# Substitutions in a minibinder against a bacterial DUF1249 protein

A lysine set among the aromatic side chains of a helix was the most distinctive residue of the site on the target, a bacterial DUF1249 domain-containing protein. All structures and binding outcomes described here were computed, not measured.

Target sequence: MLLELESVRSGHTVTPSSFSGLMDLYEHNYLRLRKLVPDLSIADQMISSVPGHSDLYLSVKQRCKYTTMLSMTYRFEKSGHLLFEPDLHFKIYHDARLVEVQHLLKRHYGLIQKDQLMQHKWTLNRFLYKWLGFCLFQGHYFQPMKQYNNNINHFK

Starting 88-residue minibinder: DSSFSIIDFFFFDGSSNSKKSFKELLEIFKPLLEEYKKYGGNSNSHIASLLRMYLYFIIEELKFMKETQDVSDDDKKELEELVERFLQ

Predicted complex (target, then binder):
């Protein structure tokens, strides 16, 4: 269902590694994020539960006047430890209506020329696009009314 | 332990996958789909969740290629059949 809708509009990301293609990708990531979480002001941590699938965890890492940084992860159990993936943070630019991945690529920056940096941003933000799309595909939604009389259960 | 990150997989493999043909990605997809169906979302939700996500991401890439490359009608039909099977 959602895959078919996104397929109809896939022309928005046809030109990888171009500035206009990257900005278009940032705009579409914003739109997907807004579908998942219409109101980020509710809490710094929220959980979306869909029967038969892993819980989706939203965590606000930083709130600034014009930007918000957050993560959206599954919780996995591996070797007796809890693991939250994907391990990336992304930043919302509220006035510009853009979302950009804030992954630190320090190990790779020393080898990345300016034109290769655009390709790395494209790759990371295409991953975010697919990840947010997957969350929507699973039926995730962060809404105060997800549980019957427990809109604040996500705050526990 | 293998501390494999979903990000590391797609970050490094994403540039490699962008060089794979539509048919090569279909051939990667098929055995992953069969493995996913064996789990049925049961004994290890971590592995099943990763397989479901890998399959979804490959579908997204295949649909992108379908819109941006010359893909035969037979290959388009096979993609539709595989997507339908994945959704079941």
């Amino acid at each position: 269902m959602l895959l078919e809708l996104e397929s109809v509009r896939s022309g928005h990301t046809v030109t990888p590694s171009s500035f206009s293609g990257l900005m278009d990708l940032y705009e579409h990531n914003y739109l997907r994020l807004r579908k998942l979480v219409p109101d980020l002001s509710i809490a710094d941590q929220m959980i979306s539960s869909v029967p038969g699938h892993s819980d989706l965890y939203l965590s606000v890492k930083q709130r600034c006047k014009y930007t918000t940084m957050l993560s959206m992860t599954y919780r996995f159990e591996k070797s007796g430890h809890l693991l939250f993936e994907p391990d990336l943070h992304f930043k919302i630019y509220h006035d510009a209506r853009l979302v950009e991945v804030q992954h630190l690529l320090k190990r790779h920056y020393g080898l990345i020329q300016k034109d290769q940096l655009m390709q790395h941003k494209w790759t990371l933000n295409r991953f975010l696009y697919k990840w947010l799309g997957f969350c929507l595909f699973q039926g995730h939604y962060f809404q105060p009314m997800k549980q019957y009389n427990n809109n604040i259960n996500h705050f526990k | 332990d293998s501390s494999f990150s979903i990000i590391d997989f797609f970050f490094f493999d994403g540039s490699s996958n962008s060089k794979k043909s539509f048919k090569e990605l279909l051939e990667i997809f098929k055995p992953l789909l069969e493995e996913y169906k064996k789990y049925g979302g049961n004994s290890n939700s971590h592995i099943a969740s990763l397989l479901r996500m890998y399959l979804y991401f490959i579908i997204e890439e295949l649909k992108f290629m379908k819109e941006t490359q010359d893909v035969s009608d037979d290959d388009k039909k096979e993609l539709e059949e595989l997507v339908e099977r994945f959704l079941q």

That lysine, Lys130, and the target's nearby Phe127, Trp131, Phe134 and Phe137 met binder helix 3, with helices 1 and 4 adding contacts. Each mutant was made from the running best, initially the starting design.

## 1. Binder positions 3 and 60

This mutant had threonine in place of Ser3, which lacked steady target contacts, and aspartate in place of Glu60, which lay against target Lys130. Scoring suggested far poorer binding. The binder could not be placed reliably, leaving no contacts to explain the loss.

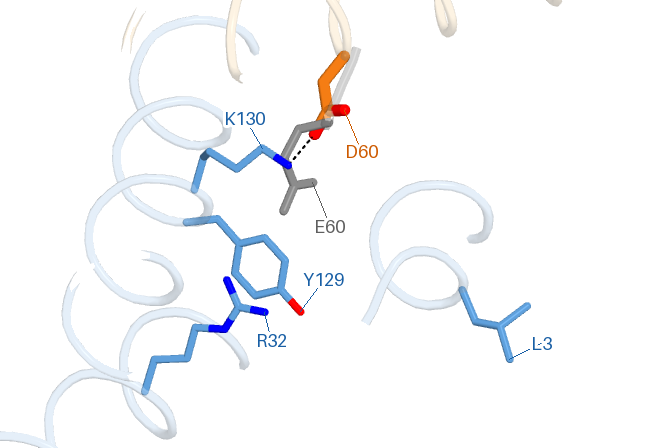
Aspartate (orange, new) in place of Glu60 (gray, old), with target Arg32, Tyr129 and Lys130 in blue. In every panel, a dashed line is a polar contact in that particular model; only those that persist from model to model count as bonds in the text.

## 2. Binder position 10

Tyrosine stood in place of Phe10, a helix 1 residue touching target Phe127. In the predictions, this mutant performed on par with the running best. The tyrosine hydrogen-bonded to the target backbone at Thr123 and Phe127, and binder Asp13 gained a salt bridge to target Lys130. These polar contacts may only have repaid the cost of displacing water.

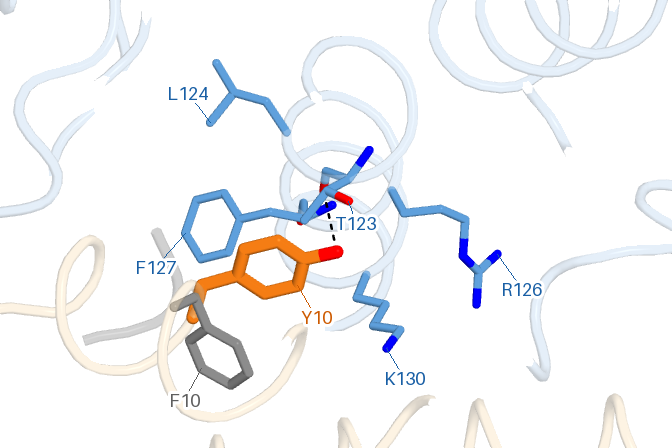
Tyrosine in place of Phe10, with target Thr123, Arg126 and Phe127.

## 3. Binder positions 52 and 56

Helix 3 received isoleucine in place of Arg52, which touched target His53 and Phe134, and serine in place of Tyr56, which covered target Gly133, Phe134 and Phe137. Binding was expected to be weaker than the running best's. The binder adopted a different pose, with Ile52 on target Met1 and Ser56 grazing target Leu5 and Lys130. Losing the ring may have unseated the helix, although neither substitution was tested alone.

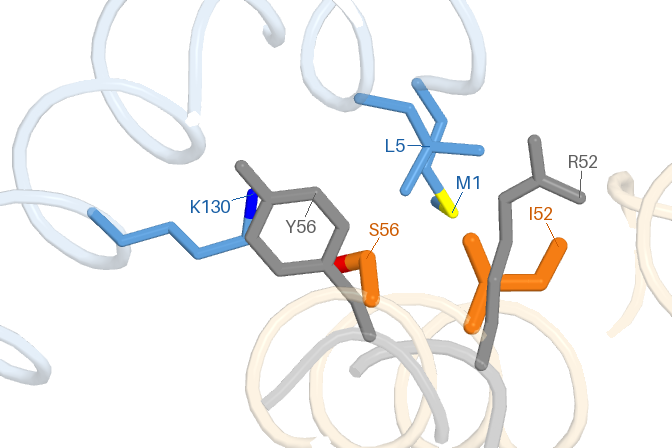
Serine in place of Tyr56 and isoleucine in place of Arg52, with target Met1, Leu5 and Lys130 and the old binder overlaid on the new pose.

## 4. Binder positions 3 and 57

Aspartate in place of the noncontacting Ser3 accompanied tyrosine in place of Phe57, which nestled against target Phe127, Lys130 and Trp131. Scoring suggested much poorer binding. No dependable pose emerged. Burying a hydroxyl among those side chains could be costly, but the aspartate might also have been responsible.

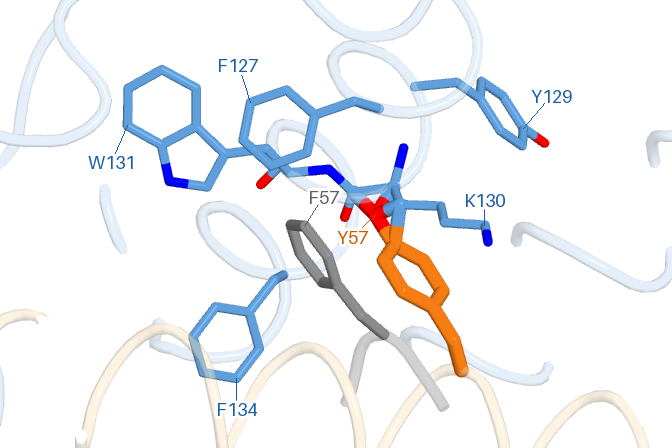
Tyrosine in place of Phe57, with target Phe127, Lys130 and Trp131.

## 5. Binder position 52

Glutamine was put in place of Arg52, which rested on target His53 and Phe134. The mutant was predicted to outperform the running best and was carried forward. Gln52 touched target Phe134 and Phe137 and hydrogen-bonded to Gln138, while binder Ser43 gained a hydrogen bond to target His53. Relief from arginine's bulk or charge plausibly explained the gain.

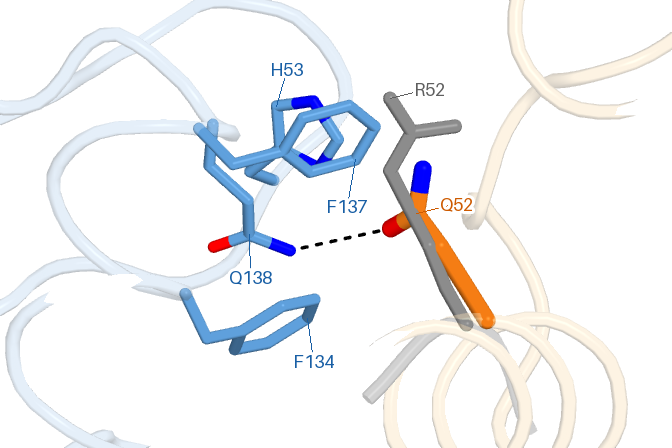
Glutamine in place of Arg52, with target His53, Phe134, Phe137 and Gln138.

## 6. Binder positions 3 and 61

The mutant carried tyrosine in place of Ser3, a loop residue without a steady partner, and aspartate in place of Glu61, which formed salt bridges with target Arg126 and Lys130. Binding was expected to be stronger, and both substitutions entered the running best. Tyr3 reached target Lys78 and Asp61 kept both bridges, although binder Gln52 lost its hydrogen bond. Either the added packing or the shorter, less flexible acid could have helped.

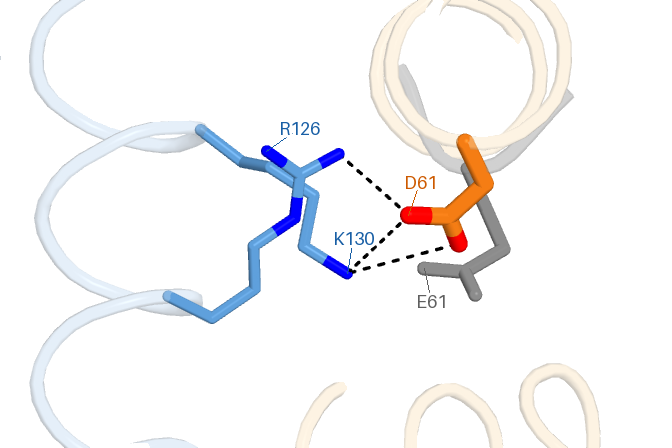
Aspartate in place of Glu61, with target Arg126 and Lys130.

## 7. Binder positions 5 and 6

Aspartate stood in place of Ser5 and valine in place of Ile6. Both old residues hydrogen-bonded to target Glu85, the isoleucine through its backbone, and Ile6 also touched target Phe76. Scoring suggested essentially unchanged binding. Neither new residue held a contact in the shifted pose, but binder Phe4 settled onto those two target residues, perhaps compensating.

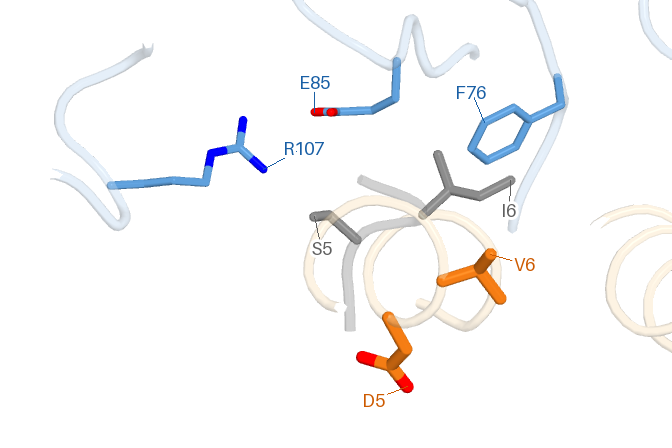
Valine in place of Ile6 and aspartate in place of Ser5, with target Phe76 and Glu85.

## 8. Binder positions 6 and 43

Valine in place of Ile6 returned, now with glutamate in place of Ser43, a loop residue hydrogen-bonded to the target's Gly52 backbone and His53. The modelled mutant performed about as well as the running best. The pose shifted, Val6 only brushed target Glu85, and Glu43 found no lasting partner, suggesting that the old contacts were dispensable.

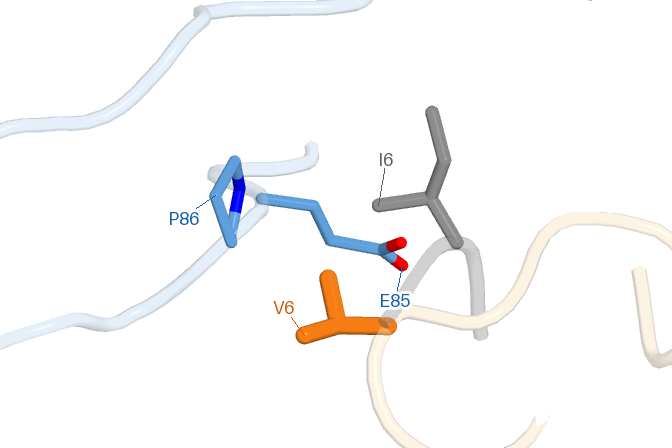
Valine in place of Ile6, with target Glu85 and Pro86 and the old binder overlaid on the new pose.

## 9. Binder position 52

Valine was put in place of Gln52, which lay against target Phe134 and Phe137. Binding was expected to be on par with the running best's. In a shifted pose, valine retained only the Phe134 contact. The earlier gain here therefore seemed to owe more to removing arginine than to glutamine's amide.

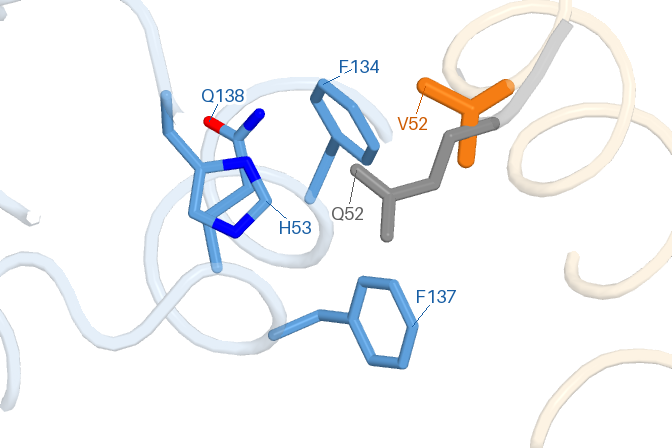
Valine in place of Gln52, with target Phe134, Phe137 and Gln138.

## 10. Binder positions 7, 53 and 56

This mutant had histidine in place of Ile7 and valine in place of both Met53 and Tyr56. On the target, the isoleucine had touched Pro86, Leu104 and Phe127, the methionine Phe134, and the tyrosine Gly133, Phe134 and Phe137. Scoring suggested poorer binding. The pose shifted, and His7 met target Pro86, Asp87 and Arg107. Both valines touched target Phe134, but Val56 missed target Gly133. Reduced hydrophobic coverage was a plausible cause, though no single substitution could be blamed.

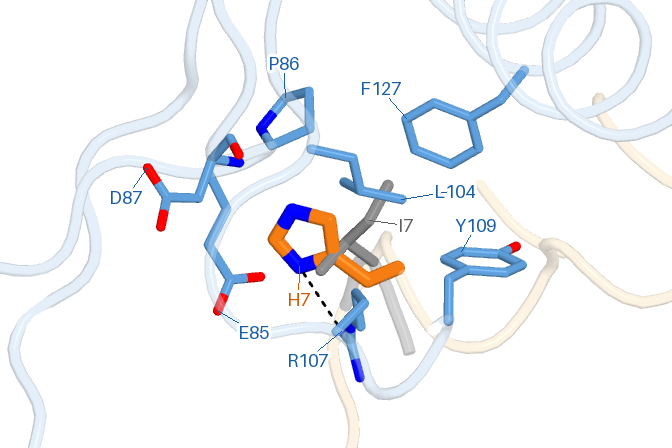
Histidine in place of Ile7, with target Pro86, Asp87, Leu104 and Arg107.

## 11. Binder positions 53 and 61

Helix 3 received leucine in place of Met53, which touched target Phe134, and serine in place of Asp61, which paired with target Arg126 and Lys130. The mutant was predicted to perform far worse than the running best. Leu53 kept its contact in the shifted pose, whereas Ser61 formed neither salt bridge, and binder Glu60 lost another with target Arg32. Lost charge pairing seemed the likeliest cause, although leucine may have contributed.

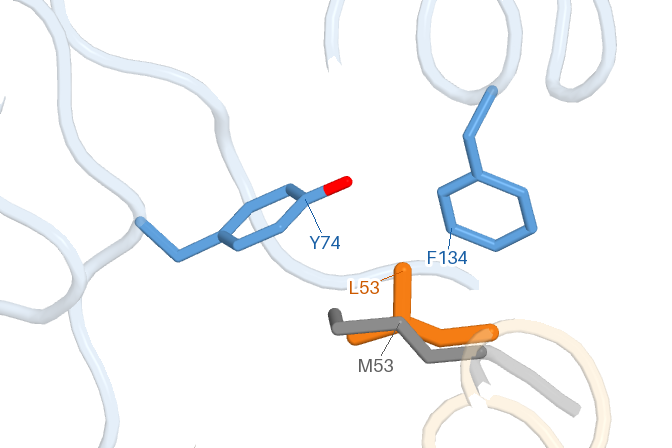
Leucine in place of Met53, with target Tyr74 and Phe134.

## 12. Binder positions 14, 46 and 56

The substitutions were isoleucine in place of the noncontacting Gly14, arginine in place of His46, which touched target Phe76, and phenylalanine in place of Tyr56, which hydrogen-bonded to the target's Gly133 backbone. Binding was expected to be stronger, and this mutant became the running best. The pose shifted, Ile14 reached target Thr123, and Arg46 stayed on target Phe76. Phe56 still covered target Gly133, Phe134 and Phe137, so the hydroxyl appeared unnecessary. Replacing glycine may also have steadied helix 1, but the three effects could not be separated.

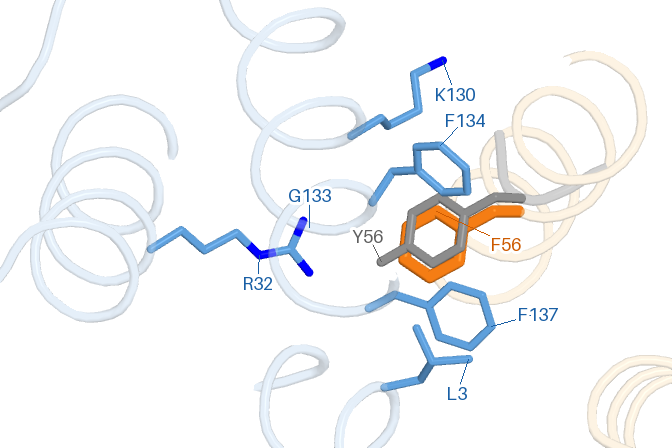
Phenylalanine in place of Tyr56, with target Gly133, Phe134 and Phe137.

## 13. Binder positions 4 and 60

Serine in place of Phe4, a loop residue without steady contacts, accompanied alanine in place of Glu60, which formed a salt bridge with target Arg32 and also contacted Arg126 and Lys130. Scoring suggested poorer binding. Ala60 retained only the Lys130 contact, and in the shifted pose binder Phe64 left target Val14 and Trp122. The missing carboxylate offered a likely explanation, though its effect was not isolated.

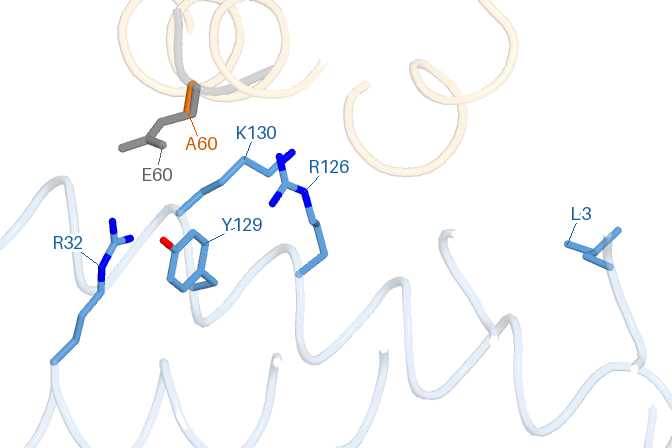
Alanine in place of Glu60, with target Arg32, Arg126 and Lys130.

## 14. Binder position 46

Lysine stood in place of Arg46, which leaned on target Phe76. In the predictions, the mutant performed on par with the running best. Lys46 held no steady contact, and binder residues 5 to 7 each lost an interaction with target Glu85, implying that these contacts contributed little.

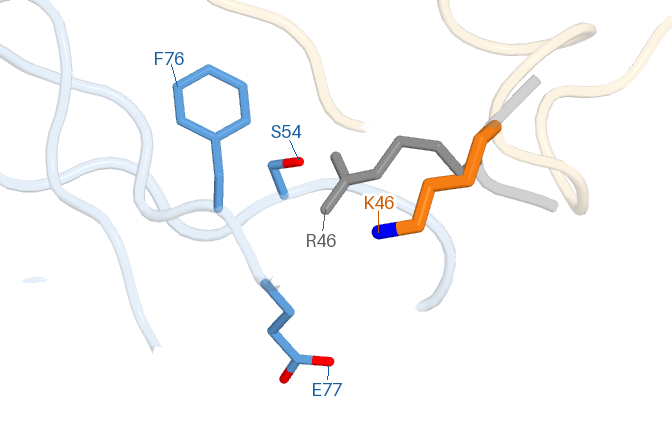
Lysine in place of Arg46, with target Ser54, Phe76 and Glu77.

## 15. Binder position 45

Glutamate was put in place of Ser45, a loop residue with no regular target partner. Binding was expected to be about the same as the running best's. Glu45 likewise found no partner, which probably explained why the added charge was tolerated.

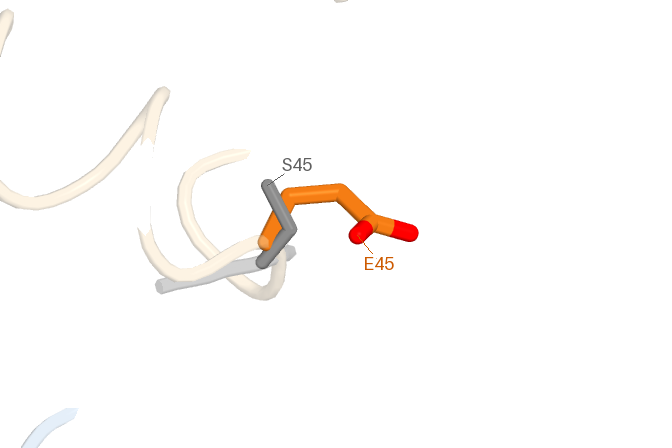
Glutamate in place of Ser45, with no target residue near enough to draw.

## 16. Binder positions 4 and 15

The mutant had serine in place of Phe4 and, in helix 1, lysine in place of Ser15. Neither old residue consistently engaged the target. Scoring suggested little change in binding. The pose shifted, with Ser4 skimming target Lys78 and Lys15 skimming target Leu111, contacts presumably too slight to matter.

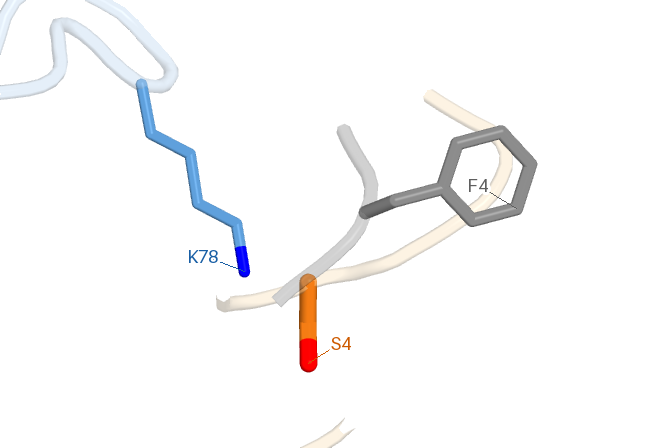
Serine in place of Phe4, with target Lys78.

## 17. Binder position 84

Lysine in place of Glu84 reversed a helix 4 charge that had no steady target contact. The modelled mutant performed comparably to the running best. Although the pose shifted, Lys84 remained unengaged, suggesting that charge mattered little here.

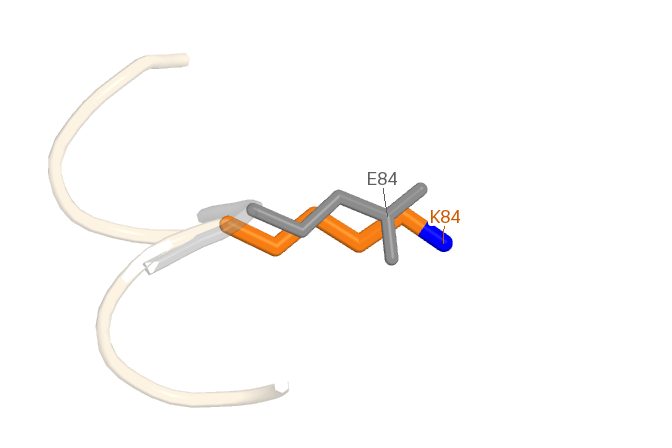
Lysine in place of Glu84, with no target residue close enough to show.

## 18. Binder positions 4 and 7

Serine in place of the noncontacting Phe4 was combined with leucine in place of Ile7, which touched target Glu85 and Pro86. Binding was expected to be on par with the running best's. In the shifted pose, Leu7 touched only target Glu85. The Ser4 backbone hydrogen-bonded to that glutamate, perhaps offsetting the bonds lost by binder Ser5 and Ile6.

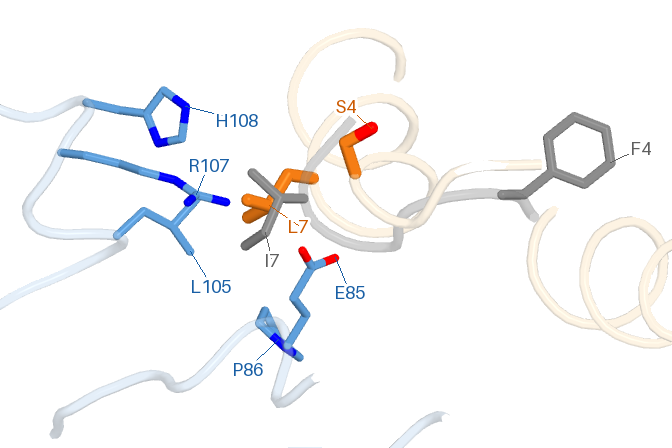
Leucine in place of Ile7 and serine in place of Phe4, with target Glu85 and Pro86.

## The final design and what the predictions favored

Mutant 12 was the best overall, with far better predicted binding than the starting design. It carried Gln52 from mutant 5, Tyr3 and Asp61 from mutant 6, and its own Ile14, Arg46 and Phe56.

Final sequence: DSYFSIIDFFFFDISSNSKKSFKELLEIFKPLLEEYKKYGGNSNSRIASLLQMYLFFIIEDLKFMKETQDVSDDDKKELEELVERFLQ

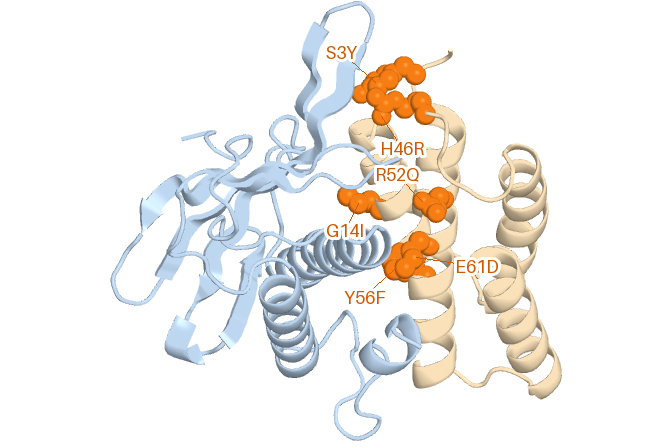
The final complex, with the target pale blue, the binder pale orange and side chains that differ from the start as orange spheres.

The predictions favored a binder whose helix 3 matched both the aromatic and the basic parts of the site. Large nonpolar side chains, Met53, Phe56 and Phe57, covered the target helix from Phe127 to Phe137. Beside them, binder Glu60 paired with target Arg32, and an acid at binder position 61, aspartate in the best design, paired with target Arg126 and Lys130. At binder position 52, neutral glutamine or valine was preferred to arginine. Binder helix 1 extended the interface, with Phe10 on target Leu104, Leu124 and Phe127, Asp13 paired with target Lys130, and Ile14 on target Thr123.

The predictions disfavored mutants with a small residue at binder position 56, tyrosine at 57, a shorter side chain at 60 or no acid at 61, although each of these came with other substitutions. They tolerated the replacements tried at binder positions 4 to 6, 15, 43, 45, 46 and 84, and did not reward extra hydrogen bonds from position 10. Overall, they favored keeping aromatic packing and acidic partners together around target Lys130, with more freedom at the rim of the interface.